Student: The target is a bacterial proline-tRNA ligase class II C-terminal domain-containing protein.

Target sequence: MPERLDAFQAQLLEDAIARREQNSYRGVETIGELAEILDGSGGYVYTGWSGDPAVEERIKEETKGTLRCIPGEEFRSAEAPTKCIGGEGDATMEVVWARAY

Starting minibinder: SSSGYALVIFFLASDGKYQEVHSEPIPKGKVEELVEKIRKKAEELGLEVDVMEGKLYDKAIIMVTLYAPSEEEVKKAEEIMEMVREVLS

Predicted structure:
């Protein structure tokens, strides 16, 4: 039954994507917003970043969040961030933050 | 070389615990094999897993999420993390 298998596999893929997005927070622009997410539910927080290590260190100090990766193309936000987290300059990349508890 | 992968295992538990496994850089072909072992073990245990690919500086990154909202599922996730430590040791 190829069509039934394809529909079942498509549903499994849809469910996995939905679960990932429940664990993902996109369009996050402020360190306060990042901190609220990490203090609450936790998960993967997507922001713009200028590449400035001072911003990375400030986030670690203020939120305990650490830089995890520049996500691959299929994982990136549909709309690329244009500003670095915290509003200090332009984003040169999108990055993912998370906190180890 | 700087072309290896850092493996990070992250799971969500009902008590808010999160564990992270770091690995030494490994060849890309070995990373695919490891991810396959993680997926197979998770399926065997009935544990949901997600894999995200990315990079950080000069390293490829594979982020593996183990969804473990209950104490029973946390124990299953720990079996997977122990397997990963053994493979990487």
């Amino acid at each position: 039954m190829p069509e039934r298998l394809d529909a079942f596999q498509a549903q499994l893929l849809e469910d996995a994507i939905a679960r990932r997005e429940q664990n993902s927070y996109r369009g996050v622009e402020t360190i306060g917003e990042l901190a609220e997410i990490l203090d609450g539910s936790g998960g993967y927080v997507y922001t713009g970043w200028s590449g400035d290590p001072a911003v990375e260190e400030r986030i670690k100090e203020e939120t305990k969040g650490t830089l995890r990766c520049i996500p691959g193309e299929e994982f990136r936000s549909a709309e690329a961030p244009t500003k670095c987290i915290g509003g200090e300059g332009d984003a040169t990349m999108e990055v993912v933050w998370a906190r180890a508890y | 070389s700087s072309s290896g992968y850092a493996l990070v295992i992250f799971f969500l538990a009902s008590d808010g615990k999160y564990q992270e496994v770091h690995s030494e850089p490994i060849p890309k072909g070995k990373v695919e094999e490891l991810v396959e072992k993680i997926r197979k073990k998770a399926e065997e245990l009935g544990l949901e897993v997600d894999v995200m690919e990315g990079k950080l500086y000069d390293k490829a990154i594979i982020m593996v999420t183990l969804y473990a909202p209950s104490e029973e599922e946390v124990k299953k996730a720990e079996e997977i993390m122990e397997m990963v430590r053994e493979v990487l040791s």

All structures and outcomes here are computed predictions, with no experimental confirmation.

Is it true that Glu20His/Glu48Asp/Met52Phe would leave binding unaffected? Binder Glu20 and Glu48 form salt bridges with target Arg68 and Arg19, respectively, and binder Met52 rests against target Phe75 and Val96.

Tutor: No, predicted binding drops sharply, and no reliable pose emerges. Disrupted salt bridges or crowding by the phenyl ring could be responsible, but their effects cannot be separated.

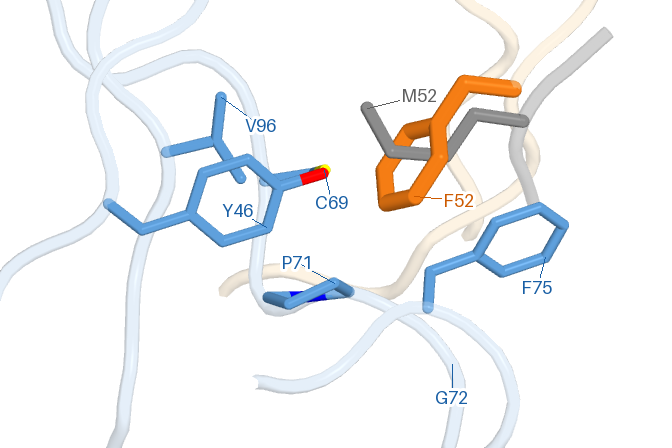
Met52Phe is overlaid on the earlier pose, with the old side chain gray, the new one orange, and target residues including Phe75 and Val96 blue. These views use one predicted model apiece and draw its polar contacts as dashes; the description keeps to bonds found in a majority of the models.

Student: How would Ala13Val/Glu48Ala/Lys55Glu change engagement? In the binder, Ala13 has no steady contact, loop residue Glu48 pairs with target Arg19, and Lys55 packs against target Ile70 while their backbones hydrogen-bond.

Tutor: It strengthens predicted engagement, so all three carry forward. Binder Ala48 meets target Ala16, Glu55 keeps the backbone bond, and Val13 has no steady partner. Binder Glu43 and Tyr57 also gain contacts with target Gln9 and Trp49, respectively. A small loop residue may let the binder settle closer, though no substitution earns individual credit.

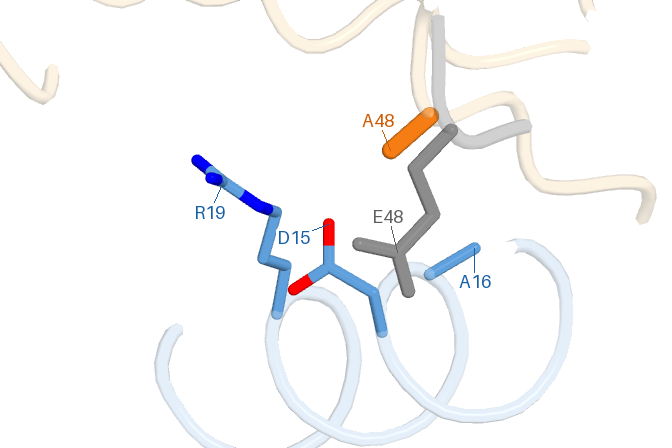
Glu48Ala is shown in superposition beside target Asp15, Ala16 and Arg19.

Student: How would binding shift with Leu56Glu? This leucine, on the binder's third strand, lies against target Leu67.

Tutor: It is predicted to weaken greatly. The glutamate sits near target Glu56, so a hydrophobic contact probably gives way to repulsion between negative charges.

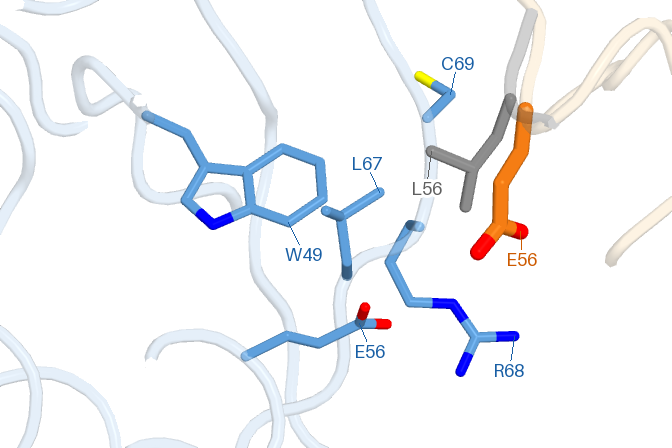
Leu56Glu is shown with target Trp49, Glu56 and Leu67.

Student: If Lys17Leu/Tyr67Phe were the only difference from the best design so far, would binding remain the same? Binder Lys17 grazes target Ser41, while binder Tyr67 lies against target Arg19 and hydrogen-bonds to the backbone of target Arg20.

Tutor: No, predicted binding increases, and both are kept. Binder Leu17 contacts target Gly43, Tyr44 and Ala100 and makes a backbone hydrogen bond with target Tyr101. Binder Phe67 lies along both arginines, and binder Phe10 replaces Phe11 against target Tyr44 and Arg68. Better nonpolar packing at either site could explain the gain.

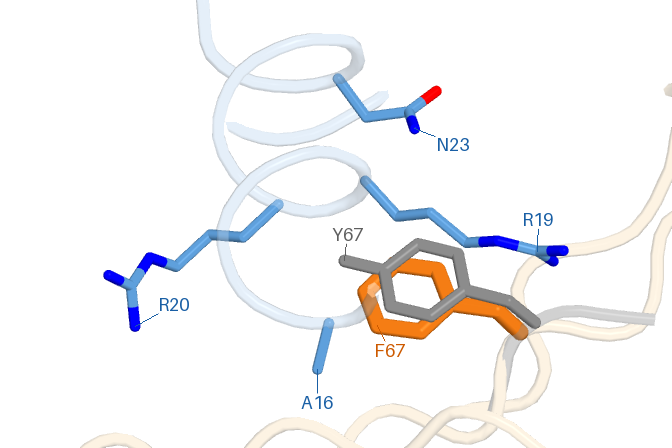
Tyr67Phe is shown beside target Arg19 and Arg20.

Student: Can the Ile9His variant out-bind the best design so far? Ile9, on the binder's first strand, has no consistent target contact.

Tutor: No, it falls short in the prediction. The histidine reaches target Arg68, while binder Phe10 loses its contacts and Phe11 returns to the interface. A polar ring may suit this strand's packing less well than isoleucine.

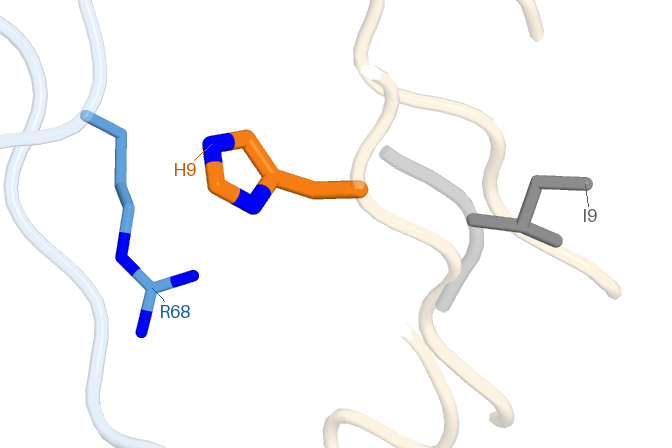
Ile9His is shown with target Arg68.

Student: Could Asp50Glu/Leu56Gly weaken the interaction? On the binder's third strand, Asp50 forms a salt bridge with target Arg20, and Leu56 touches target Leu67.

Tutor: Yes, the modelled interaction is far weaker, with no dependable pose. Glycine removes the hydrophobic side chain and may loosen the strand, while glutamate's extra length may misplace the charge.

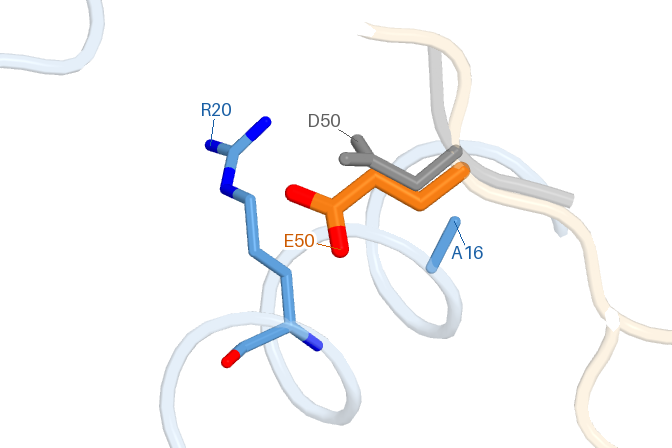
Asp50Glu is overlaid on the earlier pose beside target Ala16 and Arg20.

Student: Is it true that Tyr18Met would leave binding unaffected? Tyr18, on the binder's second strand, leans on target Tyr101.

Tutor: No, predicted binding rises, and Met18 is carried forward. It nestles against target Asn23, Gly43 and Tyr44, with a backbone hydrogen bond to target Ser41. Binder Phe11 takes over from Phe10, meeting target Tyr44 and Ala98, and binder Val13 reaches target Asn23. The flexible side chain probably fits where the ring cannot, letting the backbones pair.

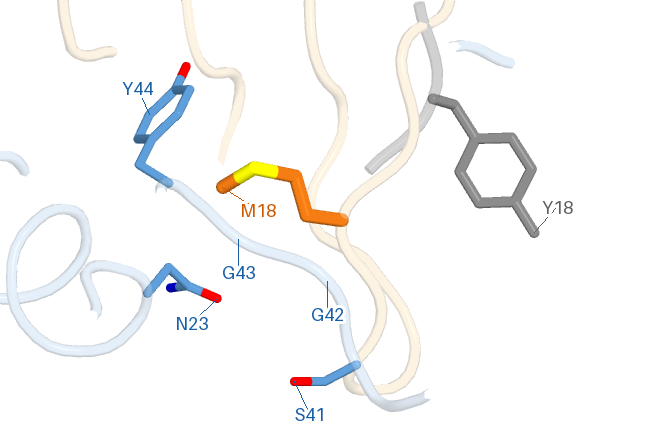
Tyr18Met is shown in superposition with target Asn23, Ser41, Gly43 and Tyr44.

Student: How would Leu17Trp/Met18Gln/Phe67Gln change engagement? Binder Leu17 now rests on target Ser41, Met18 holds those new contacts, and binder Phe67 covers target Arg19 and Arg20.

Tutor: It greatly weakens predicted engagement. Binder Trp17 only brushes target Ser41, binder Gln18 moves to target Tyr101, and binder Gln67 skims target Arg19 and Asn23. Losing two nonpolar side chains plausibly hurts, though tryptophan's bulk may contribute.

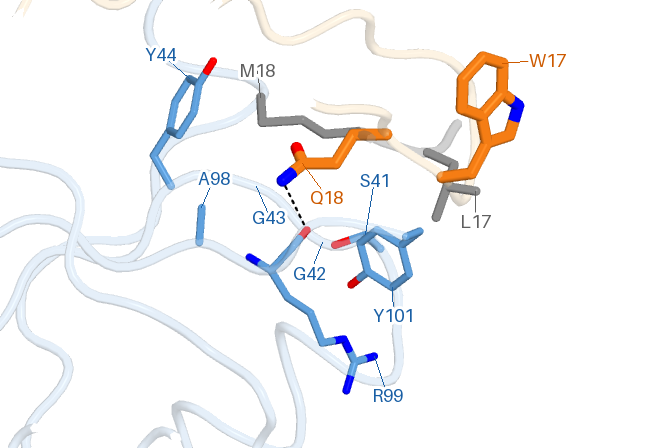
Met18Gln and Leu17Trp are shown with target Ser41, Tyr44 and Tyr101.

Student: How would binding shift with Ala42Leu? Ala42, in the binder's first helix, makes marginal contact with target Leu12.

Tutor: It is expected to weaken greatly. The leucine finds no steady partner, and the contacts do not explain the loss. Its size might disturb the binder's own fold.

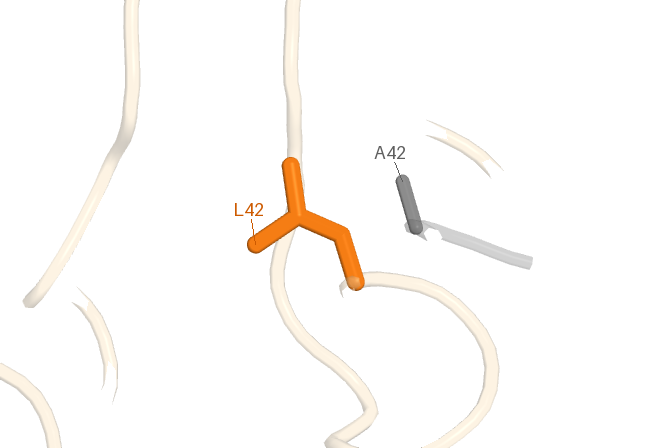
Ala42Leu is shown with no target residue near enough to draw.

Student: If Glu20Leu/Met63Phe were the only difference, would binding remain the same? Binder Glu20 pairs with target Arg68, and Met63, on the binder's fourth strand, touches target Tyr44 and Arg68.

Tutor: No, predicted binding decreases steeply. Binder Leu20 meets target Ala100, and the phenylalanine keeps methionine's partners while adding target Cys69. However, the salt bridge disappears, as does binder Tyr57's packing against target Trp49 and Glu56. The new contacts apparently cannot repay those losses.

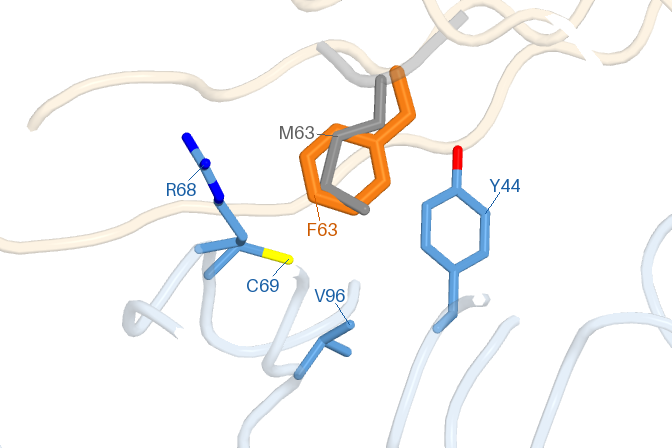
Met63Phe is shown with target Tyr44, Arg68 and Cys69.

Student: Can Leu56Gln/Phe67Asp out-bind the best design so far? Binder Leu56 contacts target Leu67, and binder Phe67 contacts target Arg19 and Arg20.

Tutor: No, it is predicted to fall far short, and its placement is uncertain. Aspartate might seem a natural partner for arginines, but both substitutions remove hydrophobic surface, which may matter more.

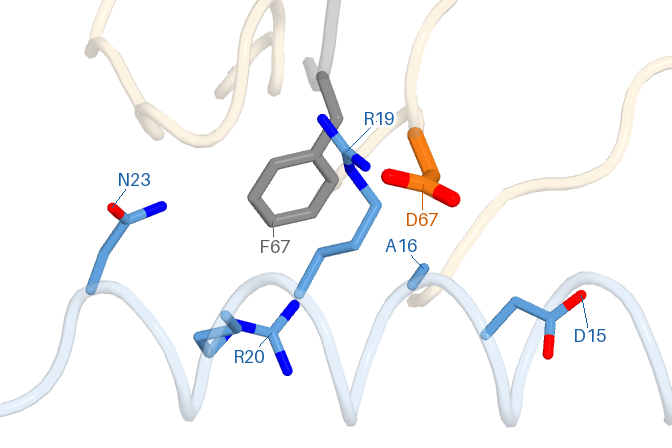
Phe67Asp is shown beside target Arg19 and Arg20.

Student: Could Ile61Met weaken the interaction? Ile61, on the binder's fourth strand, sits against target Cys69.

Tutor: That is unlikely; predicted binding stays similar, and Ile61 is retained. Methionine touches the same cysteine, suggesting that either hydrophobic shape serves.

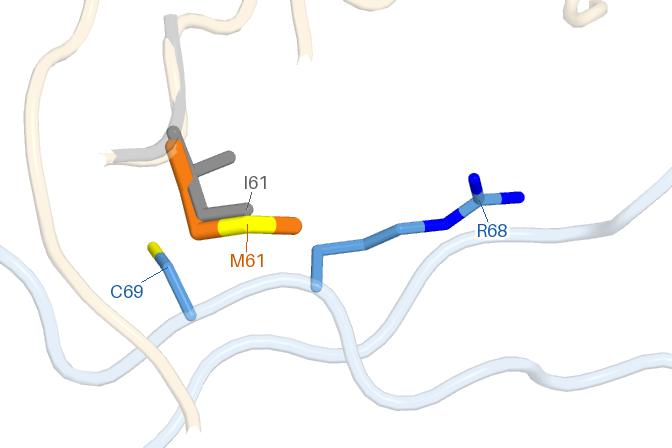
Ile61Met is shown with target Arg68 and Cys69.

Student: Is it true that Leu47Glu would leave binding unaffected? This binder loop residue only brushes target Leu12.

Tutor: No, predicted binding drops. Glutamate makes the same glancing contact, so the interface offers no clear explanation. Leucine may help hold the loop in shape.

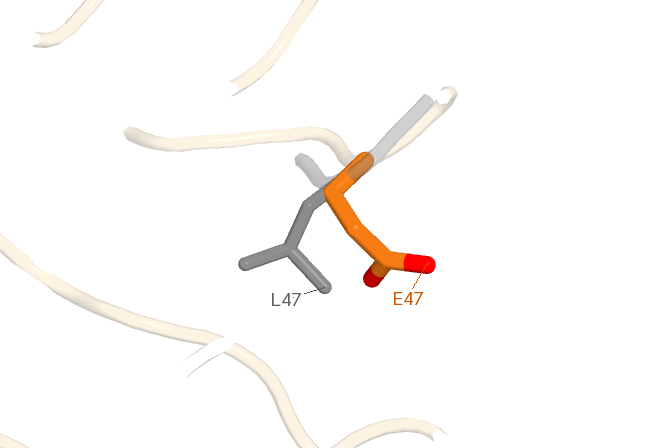
Leu47Glu is shown with no target residue within drawing range.

Student: How would Glu20Asp/Phe67Trp change engagement? Binder Glu20 bridges to target Arg68, and binder Phe67 lies on target Arg19 and Arg20.

Tutor: It weakens predicted engagement. Aspartate keeps the salt bridge and tryptophan adds target Ala16 and Asn23, but binder Val13 loses its contact with that asparagine. The shorter acid or the larger ring may strain the fit.

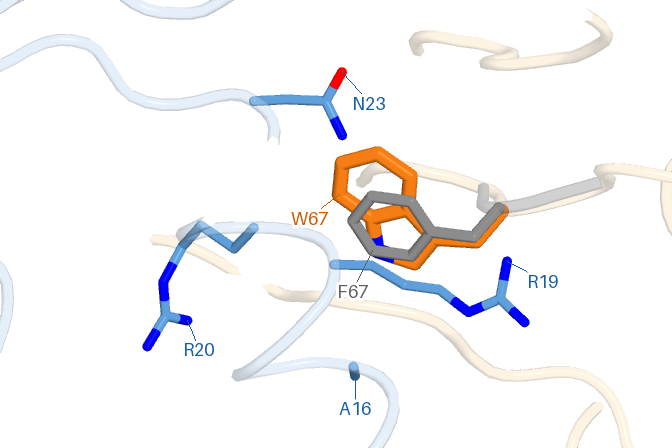
Phe67Trp is shown with target Ala16, Arg19, Arg20 and Asn23.

Student: How would binding shift with Val51Ser? Val51, on the binder's third strand, scarcely reaches target Phe75.

Tutor: It is predicted to weaken greatly. Serine grazes target Arg20 and Phe75, and the pose shifts, with binder Phe10 gaining contacts as Phe11 and Val13 lose theirs. Valine favors strands, so it may brace its neighbors at the interface.

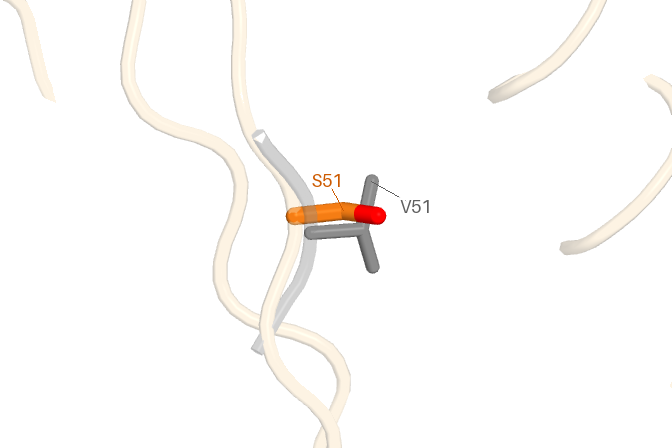
Val51Ser is shown without target residues, none being close enough to draw.

Student: If Ile9Leu/Met18Tyr/Leu56Ser were the only difference, would binding remain the same? Binder Ile9 skims target Arg68, binder Met18 engages target Asn23, Ser41, Gly43 and Tyr44, and binder Leu56 touches target Leu67.

Tutor: No, predicted binding decreases sharply, leaving no trustworthy pose. Undoing the favorable methionine and making position 56 polar are both plausible causes.

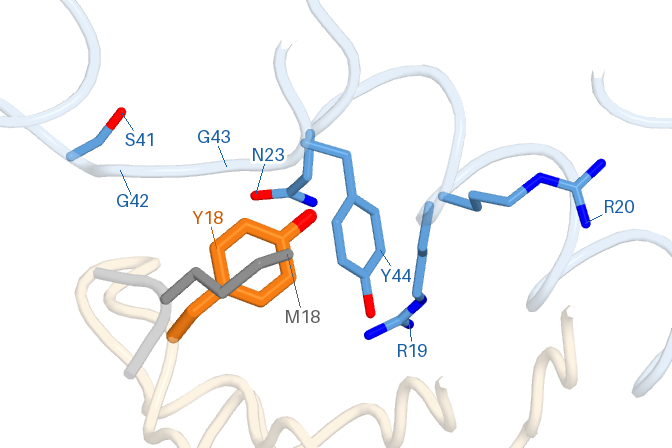
Met18Tyr is overlaid on the earlier pose near target Asn23, Ser41 and Tyr44.

Student: Which design comes out best overall?

Tutor: The one carrying Ala13Val/Lys17Leu/Tyr18Met/Glu48Ala/Lys55Glu/Tyr67Phe. It is predicted to bind far better than the start, with a confidently modelled interface.

Final sequence: SSSGYALVIFFLVSDGLMQEVHSEPIPKGKVEELVEKIRKKAEELGLAVDVMEGELYDKAIIMVTLFAPSEEEVKKAEEIMEMVREVLS

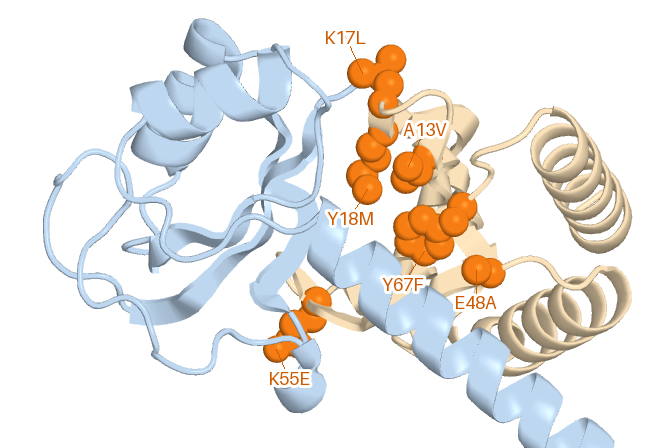
The final complex shows the target in pale blue and the binder in pale orange, with side chains that differ from the start as orange spheres.

Student: What does this target want from a binder?

Tutor: The predictions favor a sheet that pairs with the target's backbone and presents well-fitted nonpolar side chains. Binder Glu53, Glu55 and Met18 make backbone hydrogen bonds with target Gly72, Ile70 and Ser41, respectively. Single substitutions support flexible methionine over tyrosine at binder position 18, and leucine over glutamate at 56. Binder Phe67 against the arginines, Leu17 and a small Ala48 are favored too, though only as parts of combined changes.

The favored design also keeps binder Glu20 and Asp50 paired with target Arg68 and Arg20, and hydrogen bonds from binder Glu43, Tyr57 and Thr65. Binder Phe11, Met52 and Met63 gather around target Tyr44, while binder position 61 accepts isoleucine or methionine.

The predictions argue against an acid near target Glu56, and every variant placing a polar residue or glycine at binder position 56, or glutamine, aspartate or tryptophan at 67, fares worse. They also favor leaving binder Ile9, Ala42, Leu47 and Val51 alone, since the substitution tried at each is costly even though these residues hardly meet the target.